# Antibody substitutions against a LuxR-type helix-turn-helix domain

The starting design was an antibody Fv modelled against an HTH luxR-type domain-containing protein from Burkholderiaceae.

Target: MHVGNSTGRHRPKALPSVHSPPAKASLSARELTIAQLVISGRSSKEIAKALAISPATVRKHRENIFRRVGVHSAVQLSVWWSQP

Starting design: VH: QVQLLESGAVLARPGTSVKISCKASGFTFTRYGMHWVKQRPGQGLEWIGGNYIRFGKVMYDPKFQGRVTITADTSTSTVFMELSSLRSEDTAVYYCARGNIFALDYWGQGTLVTVSS VL: DIQMTQSPSSLSASVGDRVTITCKASQDILNFLSWYQQKPEKAPKSLIYYADRLADGVPSRFSGSGSGTDYTLTISSLQPEDFATYYCLQNFDLLLTFGGGTKVEIK

All structures and outcomes here were computed rather than measured, so every statement about binding is a prediction. Residues are numbered sequentially along each chain, not by an antibody scheme.

The light chain lay across the target's helices. Light-chain Phe32 and Phe92 packed around target Gln36 and Leu37, while light-chain Leu30 and Tyr50 hydrogen-bonded to target Arg42. From the heavy chain, CDR-H2 met target Leu32, Trp80 and Trp81, CDR-H1 reached the target's C-terminal tail, and CDR-H3 touched target Gln36.

## 1. Heavy-chain Thr28Ile and light-chain Leu30Lys

Thr28 in CDR-H1 only grazed target Pro84. Leu30 in CDR-L1 packed against target Arg42 and Ala50, and its backbone hydrogen-bonded to Arg42.

Computed binding went down sharply, with no reliable pose, and the starting sequence remained the working design. A lysine beside target Arg42 may have been repelled, but the two substitutions were not tested separately.

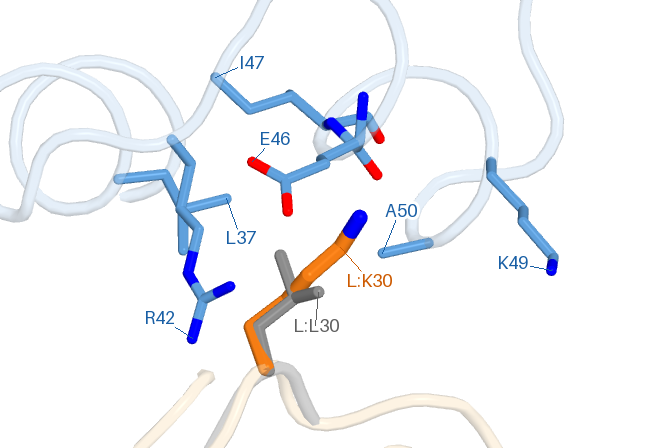
Light-chain Leu30Lys overlaid on the earlier pose near target Arg42 and Ala50, with the old side chain gray, the new one orange and target residues blue. Each close-up shows one of several predicted models, with close polar atoms joined by dashes; only those that persist from model to model count as bonds in the text.

## 2. Heavy-chain Arg54Ala and Phe55Trp

In CDR-H2, Arg54 hydrogen-bonded to the backbone of target Trp80, Trp81 and Gln83, but sat close to the like-charged target Lys24. Phe55 packed on target Leu32, Trp80 and Trp81.

Predicted affinity was higher, and this became the working design. Ala54 only brushed target Trp80, while Trp55 kept the phenylalanine's partners and added target Leu27 and Val69. The pose shifted: heavy-chain Arg31 left target Pro84 and formed new hydrogen bonds with Val79 and Ser82, and light-chain Gln27 lost its bond to target Ala50. Relieved charge repulsion and fuller hydrophobic packing are both plausible, so neither substitution can take sole credit.

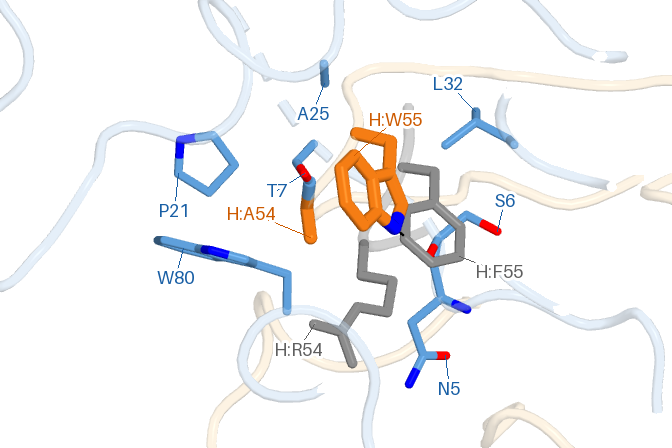
Heavy-chain Arg54Ala and Phe55Trp with target Pro21, Ala25, Leu32 and Trp80.

## 3. Heavy-chain Gly56Ser and Ile101Phe

Gly56 in CDR-H2 had no stable target contact. Ile101 in CDR-H3 now packed on target Gln36, Ile39, Trp81 and Gln83, and shared a backbone hydrogen bond with Ser82.

The pair was predicted to be deleterious and was dropped. Ser56 stayed clear of the target. Phe101 gained target Ser40 but lost Gln83 and the Ser82 bond, and heavy-chain Arg31 lost its hydrogen bonds as the pose moved. The larger ring may have displaced the target's tail, although serine could also have altered CDR-H2.

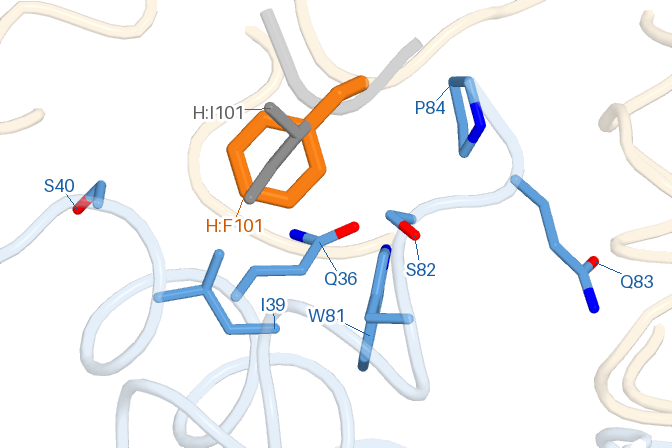
Heavy-chain Ile101Phe with target Gln36, Ile39, Ser40 and Trp81.

## 4. Heavy-chain Ala103Met and light-chain Leu30Tyr

Ala103 in CDR-H3 made no lasting contact with the target. Leu30 sat against target Leu37, Arg42 and Ala50.

Predicted affinity was much lower, and no trustworthy complex emerged. Both substitutions added bulk, so either could have crowded its surroundings.

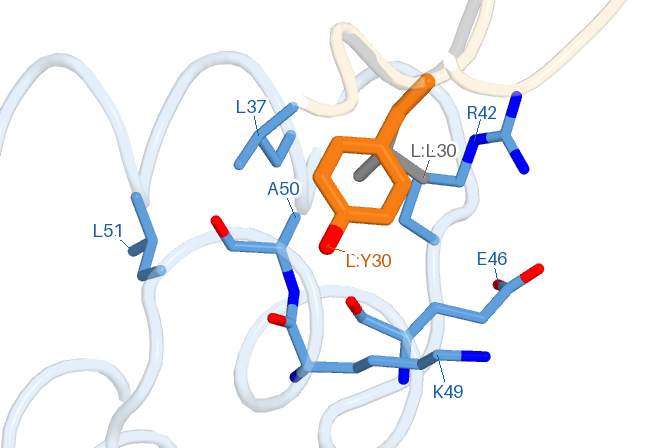
Light-chain Leu30Tyr overlaid on the earlier pose near target Leu37, Arg42 and Ala50.

## 5. Heavy-chain Trp55Asn

Trp55 lay in a hydrophobic patch formed by target Leu27, Leu32, Val69, Trp80 and Trp81.

This substitution alone sent computed binding steeply down and left the pose uncertain. A small polar amide probably could not replace the indole's broad nonpolar surface.

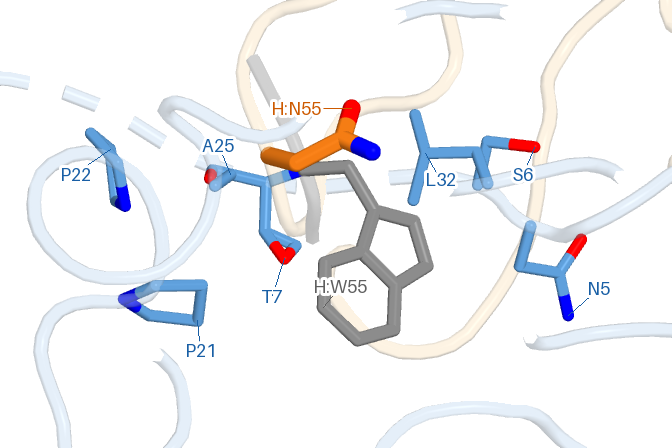
Heavy-chain Trp55Asn overlaid on the earlier pose near target Pro21, Ala25 and Leu32.

## 6. Heavy-chain Asn100Leu and light-chain Leu94Gln

Asn100 in CDR-H3 rested on target Pro84, and Leu94 in CDR-L3 on target Leu32.

Together the substitutions were predicted to be strongly deleterious, with no dependable pose. Glutamine may have been a poor partner for the target leucine, but this design could not apportion the loss.

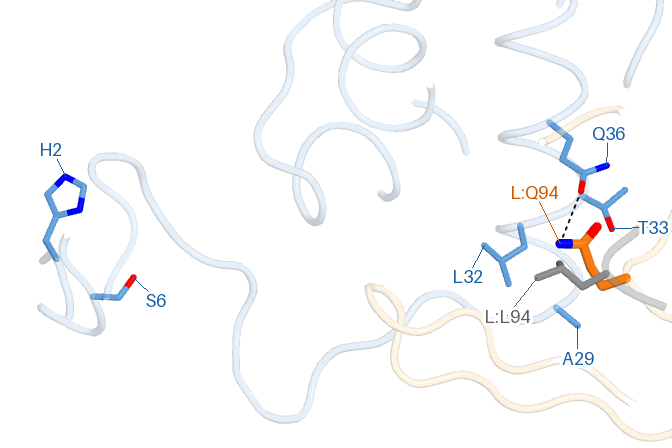
Light-chain Leu94Gln with target Ala29, Leu32, Thr33 and Gln36.

## 7. Light-chain Leu30Pro

Leu30 contributed both side-chain packing, on target Leu37, Arg42 and Ala50, and a backbone hydrogen bond to Arg42.

Computed binding went down a long way, and the antibody could not be placed reliably. Proline is shorter and constrains the backbone, so it may have disturbed both kinds of contact.

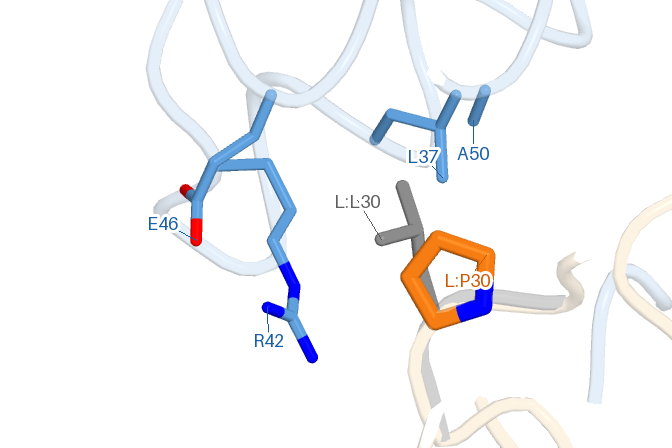
Light-chain Leu30Pro overlaid on the earlier pose near target Leu37, Arg42 and Ala50.

## 8. Heavy-chain Ala103Ser

This substitution added a hydroxyl to a CDR-H3 residue that had no consistent target partner.

It was predicted to be neutral and was not carried forward. The pose shifted, but Ser103 found no partner either, which fits a small change away from the contact surface.

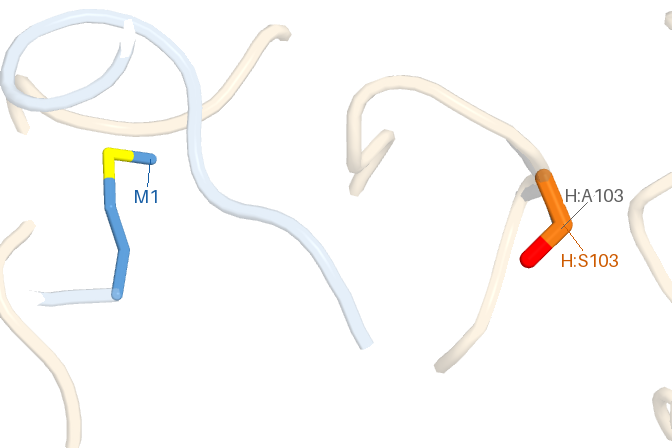
Heavy-chain Ala103Ser with target Met1.

## 9. Light-chain Asn91Ile

Asn91 in CDR-L3 hydrogen-bonded to target Gln36 through its backbone.

With isoleucine, predicted affinity was far lower and no credible pose remained. The contacts do not explain this directly, since isoleucine has the same backbone groups. Its branched, nonpolar side chain may have changed the loop's shape.

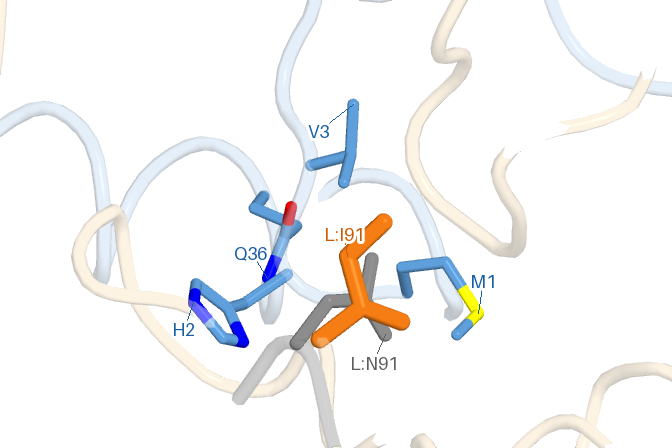
Light-chain Asn91Ile overlaid on the earlier pose near target His2, Val3 and Gln36.

## 10. Heavy-chain Gly33Phe and light-chain Asp93Glu

Gly33 in CDR-H1 had no regular target contact, while Asp93 in CDR-L3 packed on target Thr33.

Computed binding dropped heavily, leaving the complex poorly defined. Replacing glycine with a ring was the more drastic change and could have strained the antibody, but the longer acid cannot be excluded.

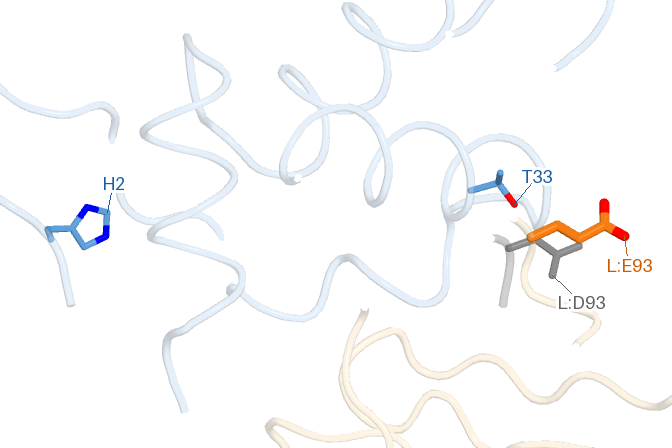
Light-chain Asp93Glu with target His2 and Thr33.

## 11. Heavy-chain Tyr52Thr and light-chain Leu30Ile

Tyr52 in CDR-H2 did not steadily touch the target. Leu30 occupied its site by target Leu37, Arg42 and Ala50.

The combination was predicted to be highly deleterious and gave no reliable pose. Isoleucine branches closer to the backbone than leucine and may have fitted badly, or losing the tyrosine ring may have left CDR-H2 less well supported.

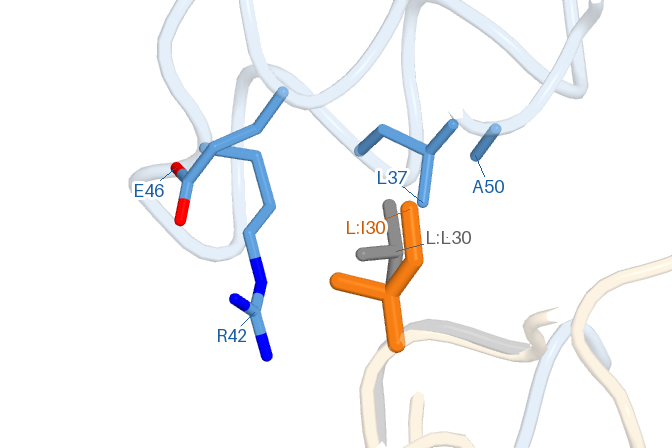
Light-chain Leu30Ile overlaid on the earlier pose near target Leu37, Arg42 and Ala50.

## 12. Heavy-chain Arg31Asn and Phe102Met

Arg31 in CDR-H1 hydrogen-bonded to the backbone of target Val79 and, through its own backbone, to Ser82. Phe102 in CDR-H3 packed on target Ser40 and Pro84.

Predicted affinity ended up much lower, without a well-defined complex. Asparagine lacks arginine's reach and methionine lacks a flat ring, so either could have loosened the hold on the target's C-terminal end.

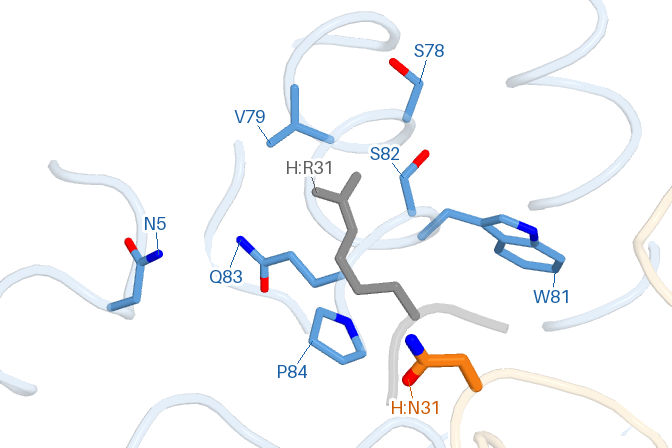
Heavy-chain Arg31Asn with target Val79, Trp81 and Ser82.

## 13. Heavy-chain Trp55Phe and light-chain Leu30Phe

Trp55 covered the patch around target Leu32 and Trp80, and Leu30 lay against target Leu37, Arg42 and Ala50.

Computed binding went down markedly, and no pose could be trusted. Phenylalanine at heavy-chain 55 had supported a pose in the starting design, which casts suspicion on the light-chain ring. However, that design also had heavy-chain Arg54, so the comparison is imperfect.

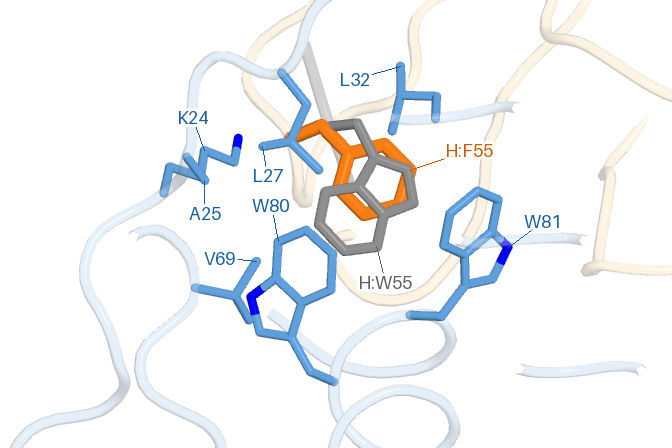
Heavy-chain Trp55Phe with target Leu27, Leu32, Val69, Trp80 and Trp81.

## 14. Heavy-chain Asn100Leu

The substitution at Asn100, which packed on target Pro84, was now made alone.

It was predicted to be strongly deleterious. Leu100 touched target Ser82 as well as Pro84, but the pose shifted and heavy-chain Arg31 lost its backbone-to-backbone bond with Ser82. Extra nonpolar contact apparently did not pay for disturbing this polar network. This substitution could also account for much of the loss in design 6.

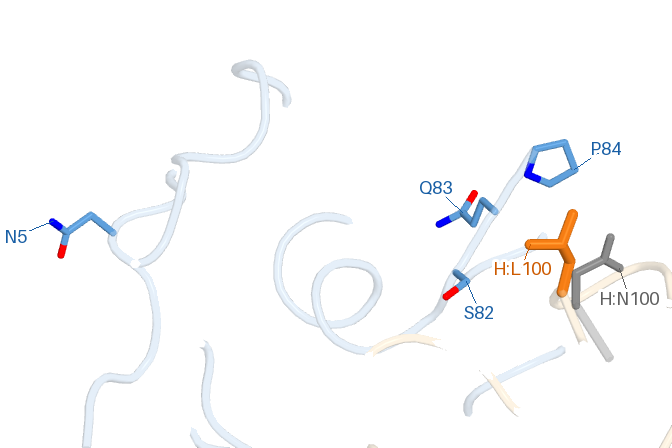
Heavy-chain Asn100Leu with target Ser82, Gln83 and Pro84.

## 15. Heavy-chain Arg31Gly

Arg31 held target Val79 with its side chain and Ser82 with its backbone.

Predicted affinity fell a long way, and the pose became unreliable. Glycine removed the group that reached Val79, and its flexibility may also have weakened the bonds to Ser82.

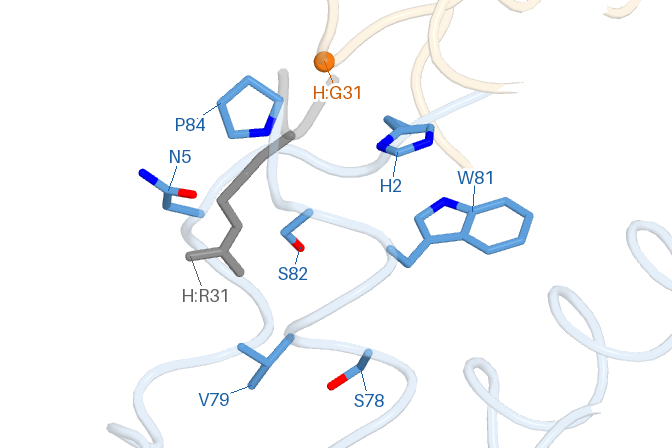
Heavy-chain Arg31Gly with target Val79, Trp81 and Ser82.

## 16. Light-chain Leu30Asp

Leu30 packed against target Arg42, between the nonpolar Leu37 and Ala50.

Computed binding went down severely, with no convincing pose. Although aspartate could in principle pair with the arginine, the site seemed to need leucine's nonpolar shape more than an opposite charge.

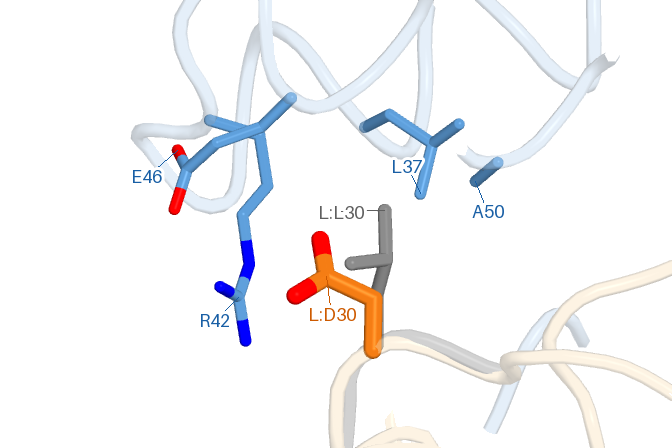
Light-chain Leu30Asp overlaid on the earlier pose near target Leu37, Arg42, Glu46 and Ala50.

## 17. Heavy-chain Trp55Glu and light-chain Leu94Ser

Trp55 and Leu94 both packed on target Leu32, with Trp55 extending over Leu27, Val69, Trp80 and Trp81.

Predicted affinity was far lower, and the complex had no dependable arrangement. Both substitutions put polar groups against a hydrophobic surface. The result agreed with Trp55Asn but said little about Leu94 alone.

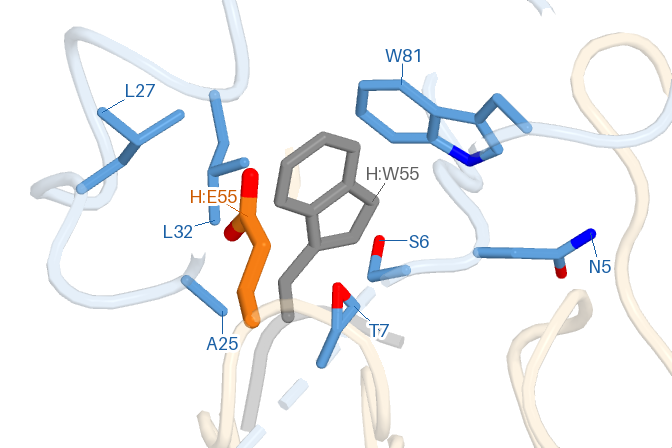
Heavy-chain Trp55Glu overlaid on the earlier pose near target Leu27, Leu32 and Trp81.

## 18. Heavy-chain Tyr52Trp

Tyr52 sat in CDR-H2 with no persistent target contact.

The substitution was predicted to be beneficial, and this became the working design. Trp52 only skimmed target Trp81, too little to explain the gain directly. The pose shifted, so the larger ring may have helped seat its neighbors: heavy-chain Trp55 now also reached target Pro21 and hydrogen-bonded to the backbone of Trp80.

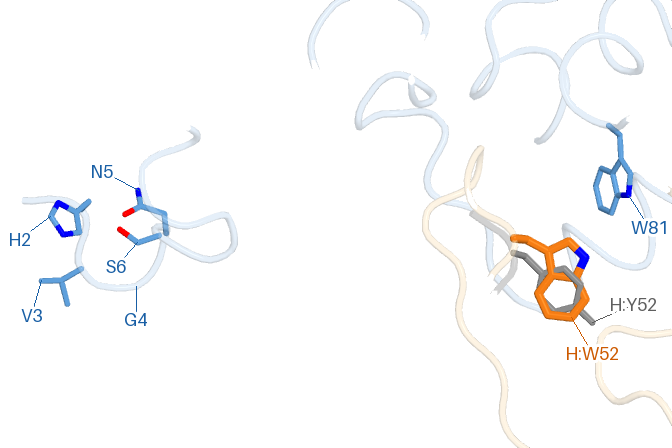
Heavy-chain Tyr52Trp with target Asn5, Ser6 and Trp81.

## What this target wants from a binder

Design 18 was the best overall, carrying heavy-chain Tyr52Trp, Arg54Ala and Phe55Trp. Its predicted affinity was much higher than at the start, although confidence in the modelled interface was only moderate.

Final design: VH: QVQLLESGAVLARPGTSVKISCKASGFTFTRYGMHWVKQRPGQGLEWIGGNWIAWGKVMYDPKFQGRVTITADTSTSTVFMELSSLRSEDTAVYYCARGNIFALDYWGQGTLVTVSS VL: DIQMTQSPSSLSASVGDRVTITCKASQDILNFLSWYQQKPEKAPKSLIYYADRLADGVPSRFSGSGSGTDYTLTISSLQPEDFATYYCLQNFDLLLTFGGGTKVEIK

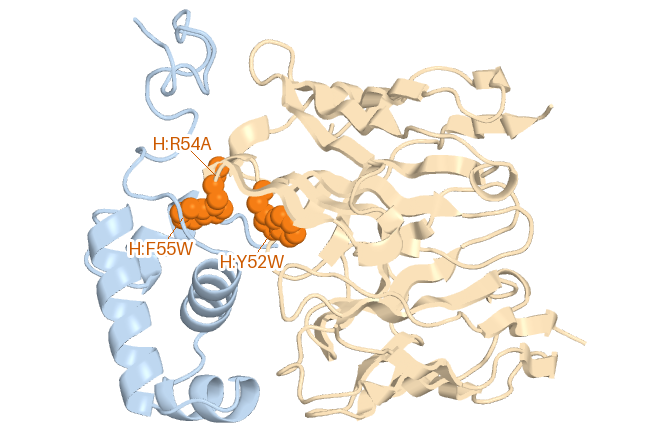
The final complex, with the target pale blue, the binder pale orange and side chains that differ from the start as orange spheres.

The predictions favored a large aromatic at heavy-chain 55, covering target Leu27, Leu32, Val69, Trp80 and Trp81, with tryptophan nearby at 52. Alanine at heavy-chain 54 avoided a like charge near target Lys24, though its benefit was never isolated.

Around the target's tail, they favored heavy-chain Arg31 for hydrogen bonding and the polar Asn100. Heavy-chain Ile101 and Phe102 supplied nonpolar packing there, but were only changed in pairs.

On the helical face, they favored leucine at light-chain 30, beside target Arg42 and Ala50, and asparagine at light-chain 91, by target Gln36. Light-chain Phe32 and Phe92 provided aromatic packing and were never varied.

The choices to avoid, on these predictions, were polar residues at heavy-chain 55, glycine at heavy-chain 31, proline or aspartate at light-chain 30, and branched hydrophobes in place of heavy-chain Asn100 or light-chain Asn91.